Researcher: The target is a nuclear transport factor 2 family protein from Dietzia: MTEGSMSVTGLEHCGNSPRMAITAQILLAWAQGDDSTLASWLADDVSHTLVGSSSDTPCHGTAATLRSFRAPGPMTRLVVHGLLSHGKEAACDGTATLEDGTVVDFAHHATFTSAGKKAKVREIRTYQYRRT

The starting nanobody, numbered sequentially along its chain, is: QVQLVESGGGLAKPGGSLRLSCVATGTVRFILAVGWYRQAPGKDRELVAEILLVGLIKYADSVKGRFTISRDDAKNAVYLQMSDLKSEDTAVYYCNIQGLTPRDSPYILHTYWGQGTRVTVSS

Here is the predicted structure of the unmutated complex.
Amino acid sequence: MTEGSMSVTGLEHCGNSPRMAITAQILLAWAQGDDSTLASWLADDVSHTLVGSSSDTPCHGTAATLRSFRAPGPMTRLVVHGLLSHGKEAACDGTATLEDGTVVDFAHHATFTSAGKKAKVREIRTYQYRRT
Amino acid sequence: QVQLVESGGGLAKPGGSLRLSCVATGTVRFILAVGWYRQAPGKDRELVAEILLVGLIKYADSVKGRFTISRDDAKNAVYLQMSDLKSEDTAVYYCNIQGLTPRDSPYILHTYWGQGTRVTVSS
Repeated sequence: MTEGSMSVTGLEHCGNSPRMAITAQILLAWAQGDDSTLASWLADDVSHTLVGSSSDTPCHGTAATLRSFRAPGPMTRLVVHGLLSHGKEAACDGTATLEDGTVVDFAHHATFTSAGKKAKVREIRTYQYRRT
Repeated sequence: QVQLVESGGGLAKPGGSLRLSCVATGTVRFILAVGWYRQAPGKDRELVAEILLVGLIKYADSVKGRFTISRDDAKNAVYLQMSDLKSEDTAVYYCNIQGLTPRDSPYILHTYWGQGTRVTVSS
């Protein structure tokens, strides 16, 4: 049995770096609204900033972060233009197409609690632009 | 195309044990998560256990300490060792895989489910 699908490009080379693979899993969970997977990777004191919102005020804690760190709507296509990691930091950018035809450009920058393979996310900064 | 086949269900007494197996056929290019869900009659399907990337494992609170999930990549298999079974564990258990399939470019993100294996725990 197969649920509805989202097409994905740009993740072909993330499998050899644990940080890049984890970042890809987090991005896919963001795109699908998969709160359970996101919660598994978020530190209890995580923060999220949606840069360019009216206040740039970070949301603090897992629950608040799950409410703010989410795709702007149901998604049919995700194109990842870049995904990079170094130390306890990772970033990705790309373009999403929503079910209603809206196109959104995004970038996420994440800082993890450490450089360890199972480290949780401490902070995410998101840049997001809805094309007109 | 990916097919998941569960086995190992059956009848158990309270306090007993069962071992569920799930074997995948077909190709999944990048496996993101593998796990077990269950559904009791009249209830929603719920997560039982899941293995995420780099071996991060999540259990439902109701089974923590009693169930153990594992995988064998060489056999394309996922297992659920169930111990100290309770009547509340009675359900149909479903194997689940989330991953990217090689299809043409672009790749497709899918969630795959098995047909389920019934577990009944009764005194």

Where does it sit?

Modeller: The binder's CDR1 and CDR2 cover a helical face, including target I22, Q25, L28 and W41. Its CDR3 runs along the target's N-terminal segment, pairing backbones with M6 and V8. All structures and outcomes here are computed predictions, not measurements.

Researcher: Should R29P with L52S be avoided? Binder R29 has no steady contact, while L52 rests against target Q25.

Modeller: Yes, predicted binding drops, and no reliable pose emerges. Proline may constrain CDR1, or serine may leave a gap.

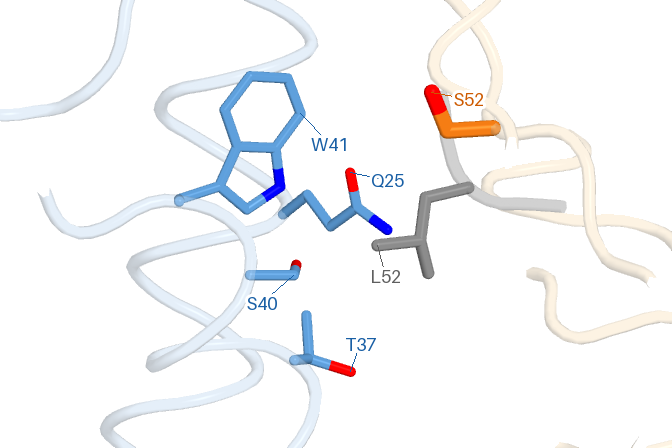
L52S beside target Q25 and W41, with the old side chain gray, the new orange and target residues blue. Each close-up shows one of several predicted models, with close polar atoms joined by dashes; the description keeps to bonds found in a majority of the models.

Researcher: Would swapping to V54L with I108V improve our hit? Binder V54 nestles against target P18, I22 and W41, and I108 against S7.

Modeller: No, it's a predicted setback, with an uncertain pose. Leucine may fit valine's hydrophobic niche poorly, though either change could be responsible.

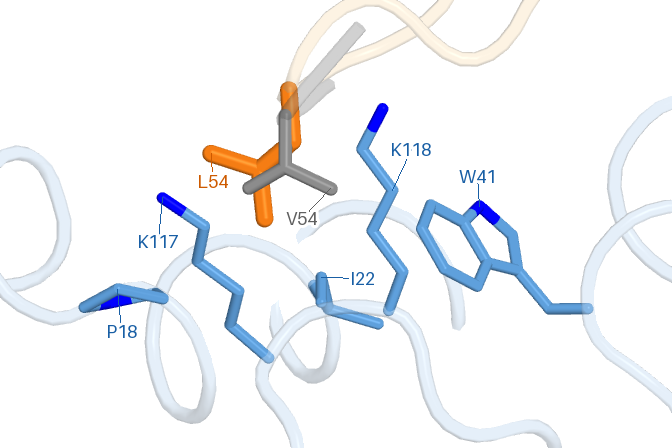
V54L with target P18, I22 and W41.

Researcher: Where does Y107L with H110G land? Binder Y107 pairs backbones with target V8, and H110 touches T2.

Modeller: Above the running best in the predictions, so both carry forward. L107 keeps the pairing and adds packing against target E12, while G110 just grazes G4. Smaller side chains may let the paired strands settle together.

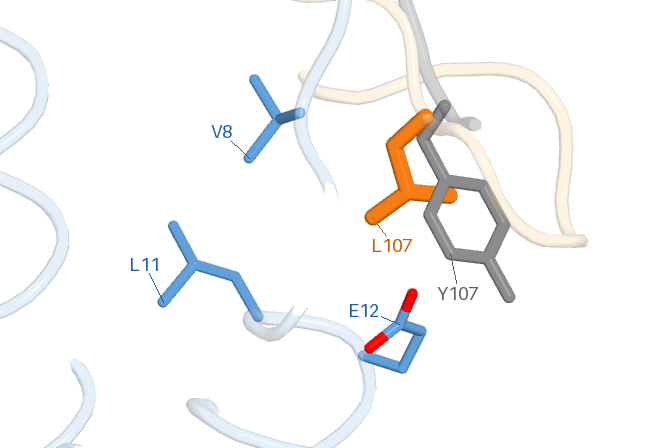
Y107L with target V8, L11 and E12.

Researcher: What affinity change is expected from S105K with L109R? Binder S105 brushes target T9 and E12. L109 pairs backbones with M6 and packs against M6, L28 and Q32.

Modeller: A large predicted decrease, with no dependable pose. Arginine probably puts charge into a largely nonpolar pocket, although lysine may contribute.

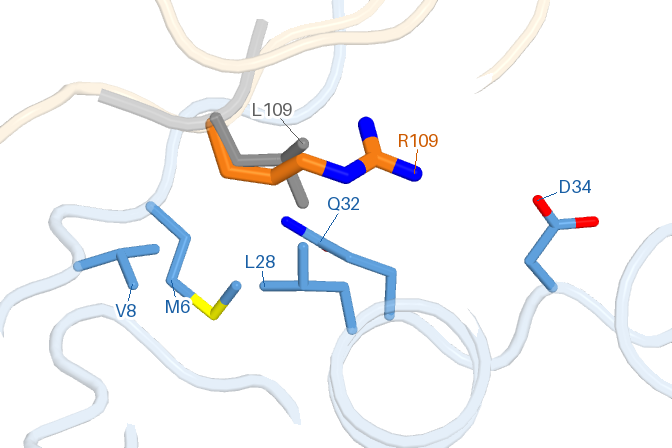
L109R with target M6, L28 and Q32.

Researcher: How would binding shift with L52F and L109V? Binder L52 now only skims target Q25 and W41, while L109 occupies that pocket.

Modeller: It would likely weaken greatly, and the pose is unresolved. Valine is nonpolar but may be too short to reach target L28, or phenylalanine may crowd the helices.

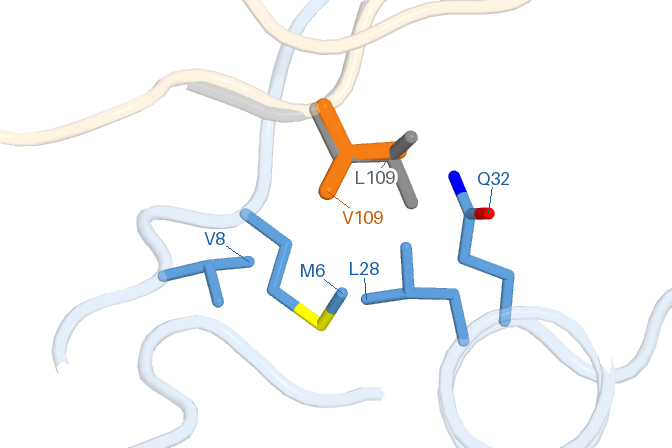
L109V with target M6, L28 and Q32.

Researcher: How do L32T and V54L affect the favourability of binding? Binder L32 hydrogen-bonds through its backbone to target Q25 and contacts L28. V54 touches I22 and W41.

Modeller: Predicted favourability falls sharply, without a trustworthy pose. V54L has now lost with different partners, casting suspicion on it, but threonine also gives up nonpolar surface.

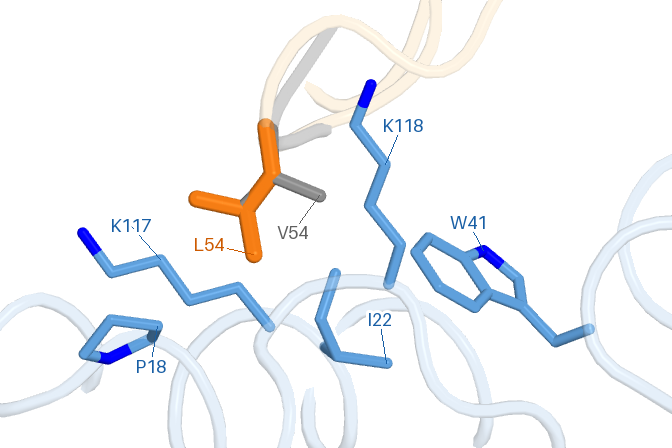
V54L with target I22, W41 and K118.

Researcher: Should I108G with G110L be avoided? Binder I108 lies against target S5 and S7, and G110 grazes G4.

Modeller: Yes, predicted binding drops steeply and placement is uncertain. Glycine may loosen the binder's strand, while leucine may obstruct the target's.

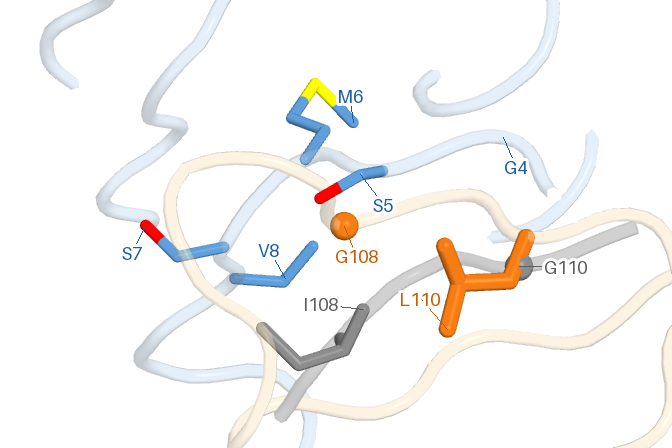
I108G and G110L laid onto the earlier pose, with target G4 through V8.

Researcher: Would V28I with P106S improve our hit? Binder V28 has no lasting contact, and P106 leans on target S7.

Modeller: Yes, it's a predicted improvement and becomes the running best. I28 stays out of contact and S106 only brushes target S7 through T9. Binder I108 gains G4 while L107 loses its E12 packing. These contacts don't clearly explain the gain.

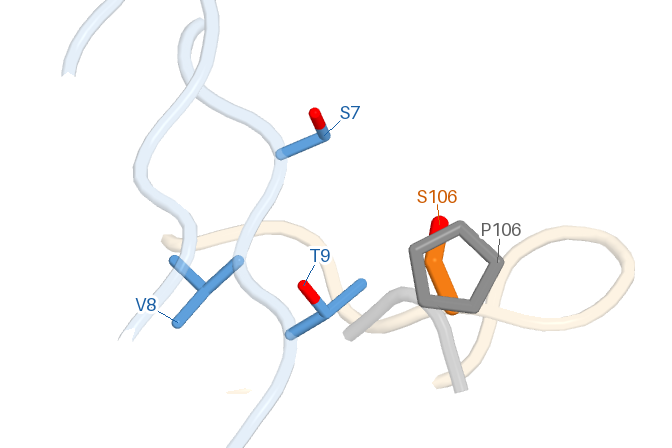
P106S with target S7, V8 and T9.

Researcher: Where does G55T with T111V land? Binder G55 lightly touches target K118, and T111 grazes T2.

Modeller: Far below the running best, as modelled. V111 still grazes T2. T55 meets target K117, but binder V54 loses I22 and W41, and K58 loses its hydrogen bond to S36. A side chain at 55 may displace CDR2.

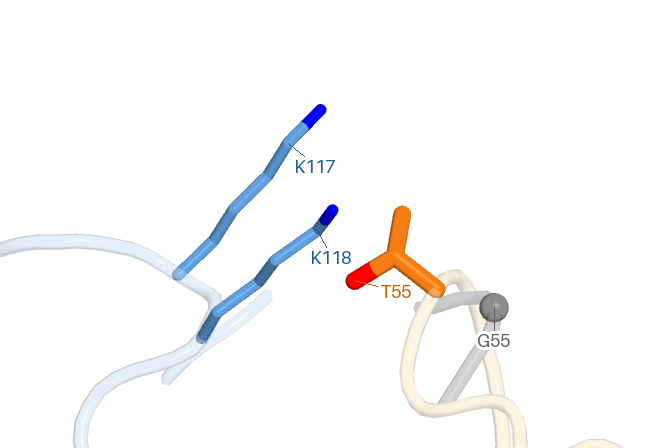
G55T with target K117 and K118.

Researcher: What affinity change is expected from L32W with A33R? Binder L32 contacts target Q25 and L28, while A33 hardly reaches Q25.

Modeller: A large predicted decrease. W32 keeps those contacts and adds target T37, and R33 forms a salt bridge with D34 and a hydrogen bond to T37. Yet binder V54 loses W41 and K58 loses S36, suggesting the added bulk levers CDR2 away.

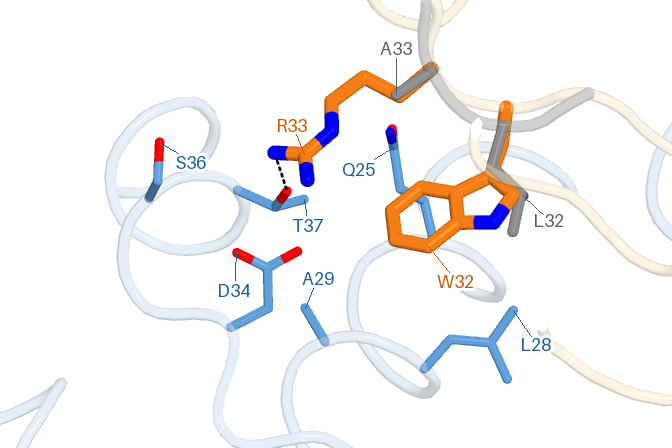
L32W and A33R with target Q25, L28, D34 and T37.

Researcher: How would binding shift with L53V and I108V? Binder L53 sits against target A21, I22 and Q25, and I108 against G4 and S7.

Modeller: It would probably strengthen, so both carry forward. V53 keeps those contacts, adding target W41 and a backbone hydrogen bond to Q25. Binder G55 gains a backbone bond to K118, and V108 retains G4. The shorter residue at 53 may let CDR2 sit closer, though neither change is isolated.

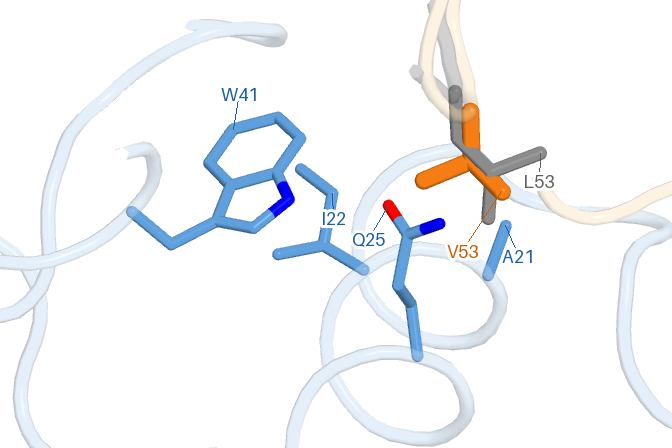
L53V with target A21, I22, Q25 and W41.

Researcher: How do V53S and L56R affect favourability? Binder V53 holds those helical contacts, and L56 covers target S40 and W41.

Modeller: Predicted favourability goes down greatly, with no credible pose. Both changes probably strip hydrophobic cover from target W41, and arginine might be repelled by nearby lysines.

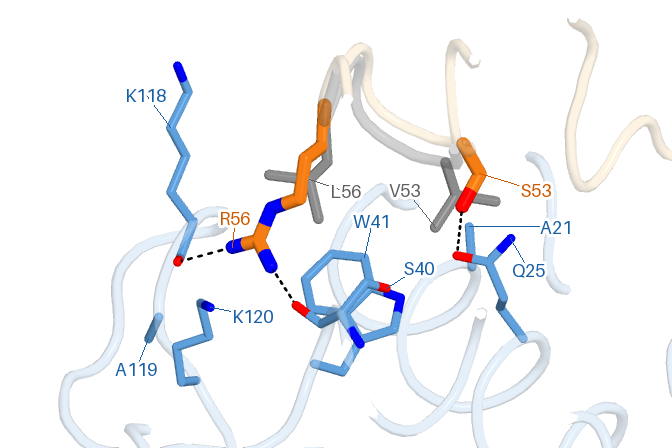
L56R and V53S with target Q25, W41, K118 and K120.

Researcher: Should V54I with L109H be avoided? Binder V54 contacts target P18, I22 and W41, while L109 contacts M6, L28 and Q32.

Modeller: Yes, predicted binding drops. I54 keeps its contacts and adds target K118. H109 preserves the backbone pairing but loses L28, and binder L100 loses V8. Weaker nonpolar packing around CDR3 seems the likelier cause.

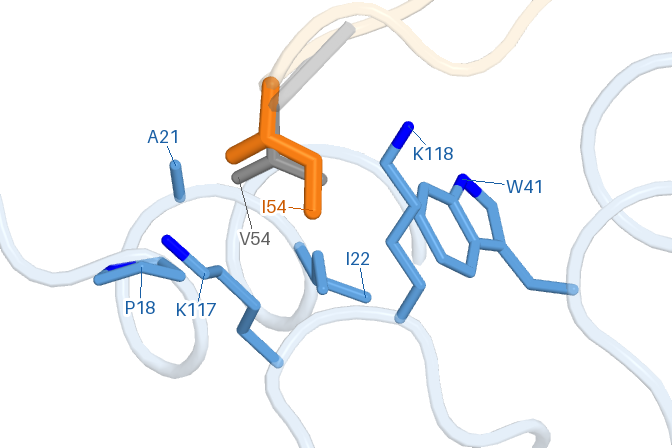
V54I with target P18, I22, W41 and K118.

Researcher: Would L32S with L107E improve our hit? Binder L32 contacts target Q25 and L28, and L107 pairs with V8.

Modeller: No, it's a major predicted setback. S32 trades both contacts for target T37. E107 keeps the pairing but brings negative charge near target E12. Lost packing and repulsion are both plausible.

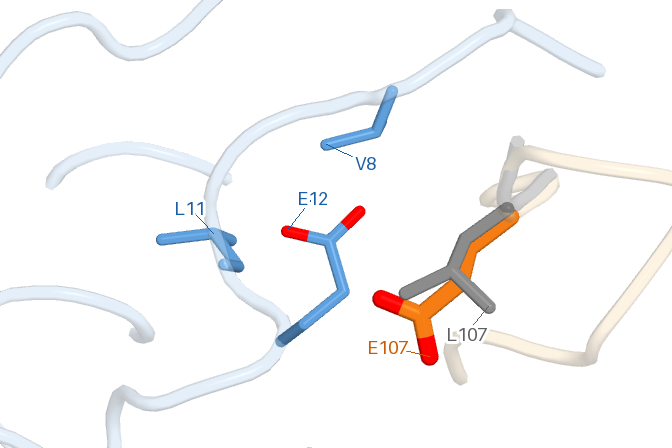
L107E with target V8, L11 and E12.

Researcher: Where does L52M with L100S land? Binder L52 touches target Q25, while L100 packs against V8 and L28.

Modeller: Far below the running best in the predictions. M52 shifts to target S40, S100 makes no steady contact, and binder V53 loses its bond to Q25. L100 probably helps tie the target's strand to its helix, though methionine may also disturb CDR2.

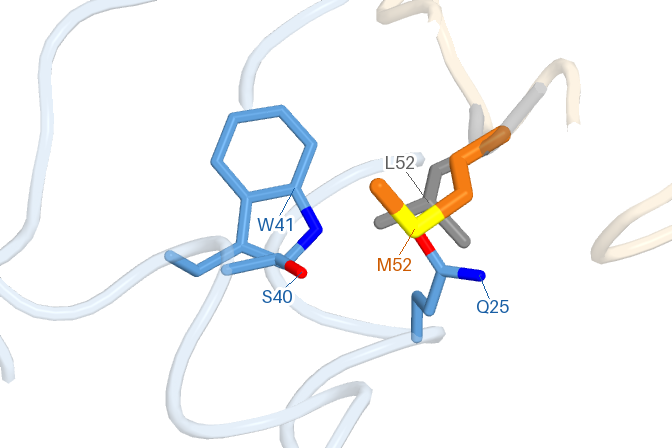
L52M with target Q25, S40 and W41.

Researcher: What affinity change is expected from F30L with L32R? Binder F30 now skims target L11 and C14, and L32 contacts Q25 and L28.

Modeller: A large predicted decrease. L30 touches the target only faintly. R32 keeps leucine's contacts and adds a salt bridge with target D34, while binder L52 loses Q25. The bridge may not repay the cost of partly burying a charge.

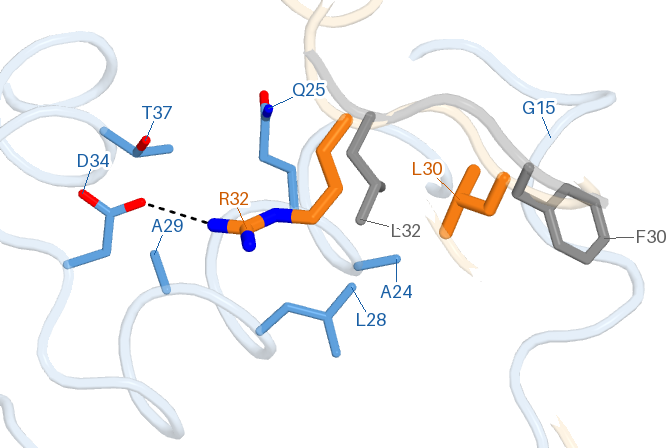
L32R and F30L with target Q25, L28 and D34.

Researcher: How would binding shift with V53W and S106I? Binder V53 sits against target A21, I22, Q25 and W41, while S106 brushes S7 through T9.

Modeller: It would likely weaken greatly, with no convincing pose. Tryptophan is probably too large for valine's space, though isoleucine's effect can't be separated.

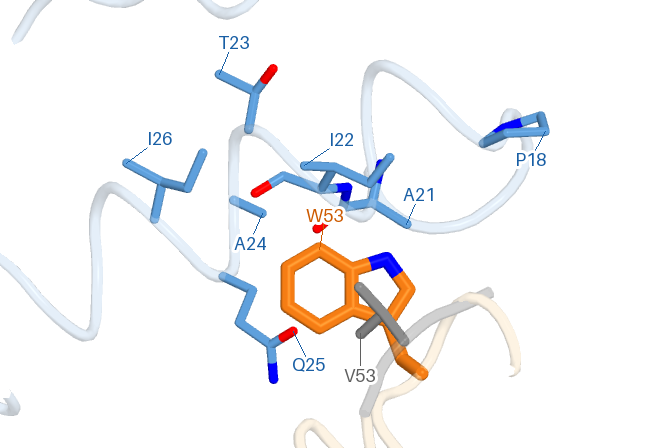
V53W laid onto the earlier pose, with target A21, I22 and Q25.

Researcher: How do V53S and Q98K affect favourability? Binder V53 has those same contacts, and Q98 now just grazes target D34.

Modeller: Predicted favourability goes down sharply. K98 finds no steady partner. S53 keeps target I22 and the backbone bond to Q25, adding another hydrogen bond there, but loses A21 and W41. That polar contact may be poor compensation for valine's packing.

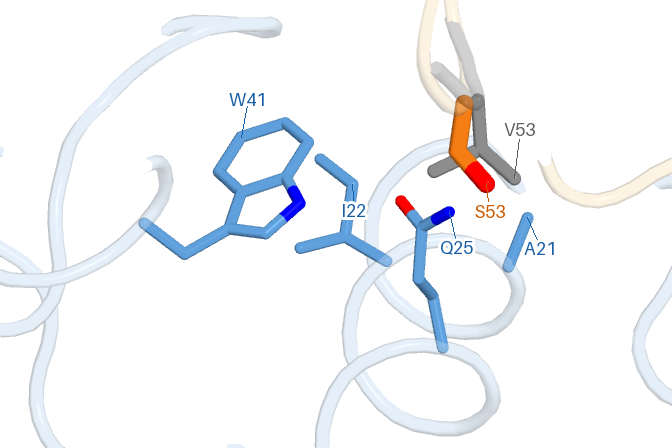
V53S with target A21, I22, Q25 and W41.

Researcher: Which candidate comes out best overall?

Modeller: The one carrying V28I, L53V, P106S, Y107L, I108V and H110G. Its predicted binding is far better than the starting design's, and its interface is confidently modelled: QVQLVESGGGLAKPGGSLRLSCVATGTIRFILAVGWYRQAPGKDRELVAEILVVGLIKYADSVKGRFTISRDDAKNAVYLQMSDLKSEDTAVYYCNIQGLTPRDSSLVLGTYWGQGTRVTVSS

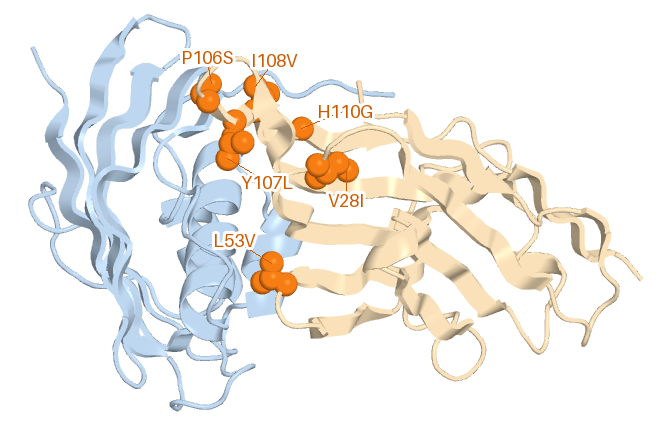
The final complex, with the target pale blue, the binder pale orange and changed side chains as orange spheres.

Researcher: What does this target want from a binder?

Modeller: The predictions favor closely fitting nonpolar side chains, though paired changes leave individual preferences tentative. In CDR2, that means valines at 53 and 54 against target I22 and W41, flanked by leucines at 52 and 56. Glycine at 55 lets the backbone reach target K118, and K58 hydrogen-bonds to S36 and S40.

Binder leucines at 32, 100 and 109 surround target L28. CDR3 pairs its backbone with target V8 and M6 through L107 and L109, with valine between them and glycine at 110.

The predictions argue against bulky aromatics at binder positions 32 and 53, charge at 32, 56, 107 or 109, and serine in place of the packing residues. Even candidates that gain a salt bridge to target D34 fare much worse, so preserving the fit appears to matter more than adding contacts.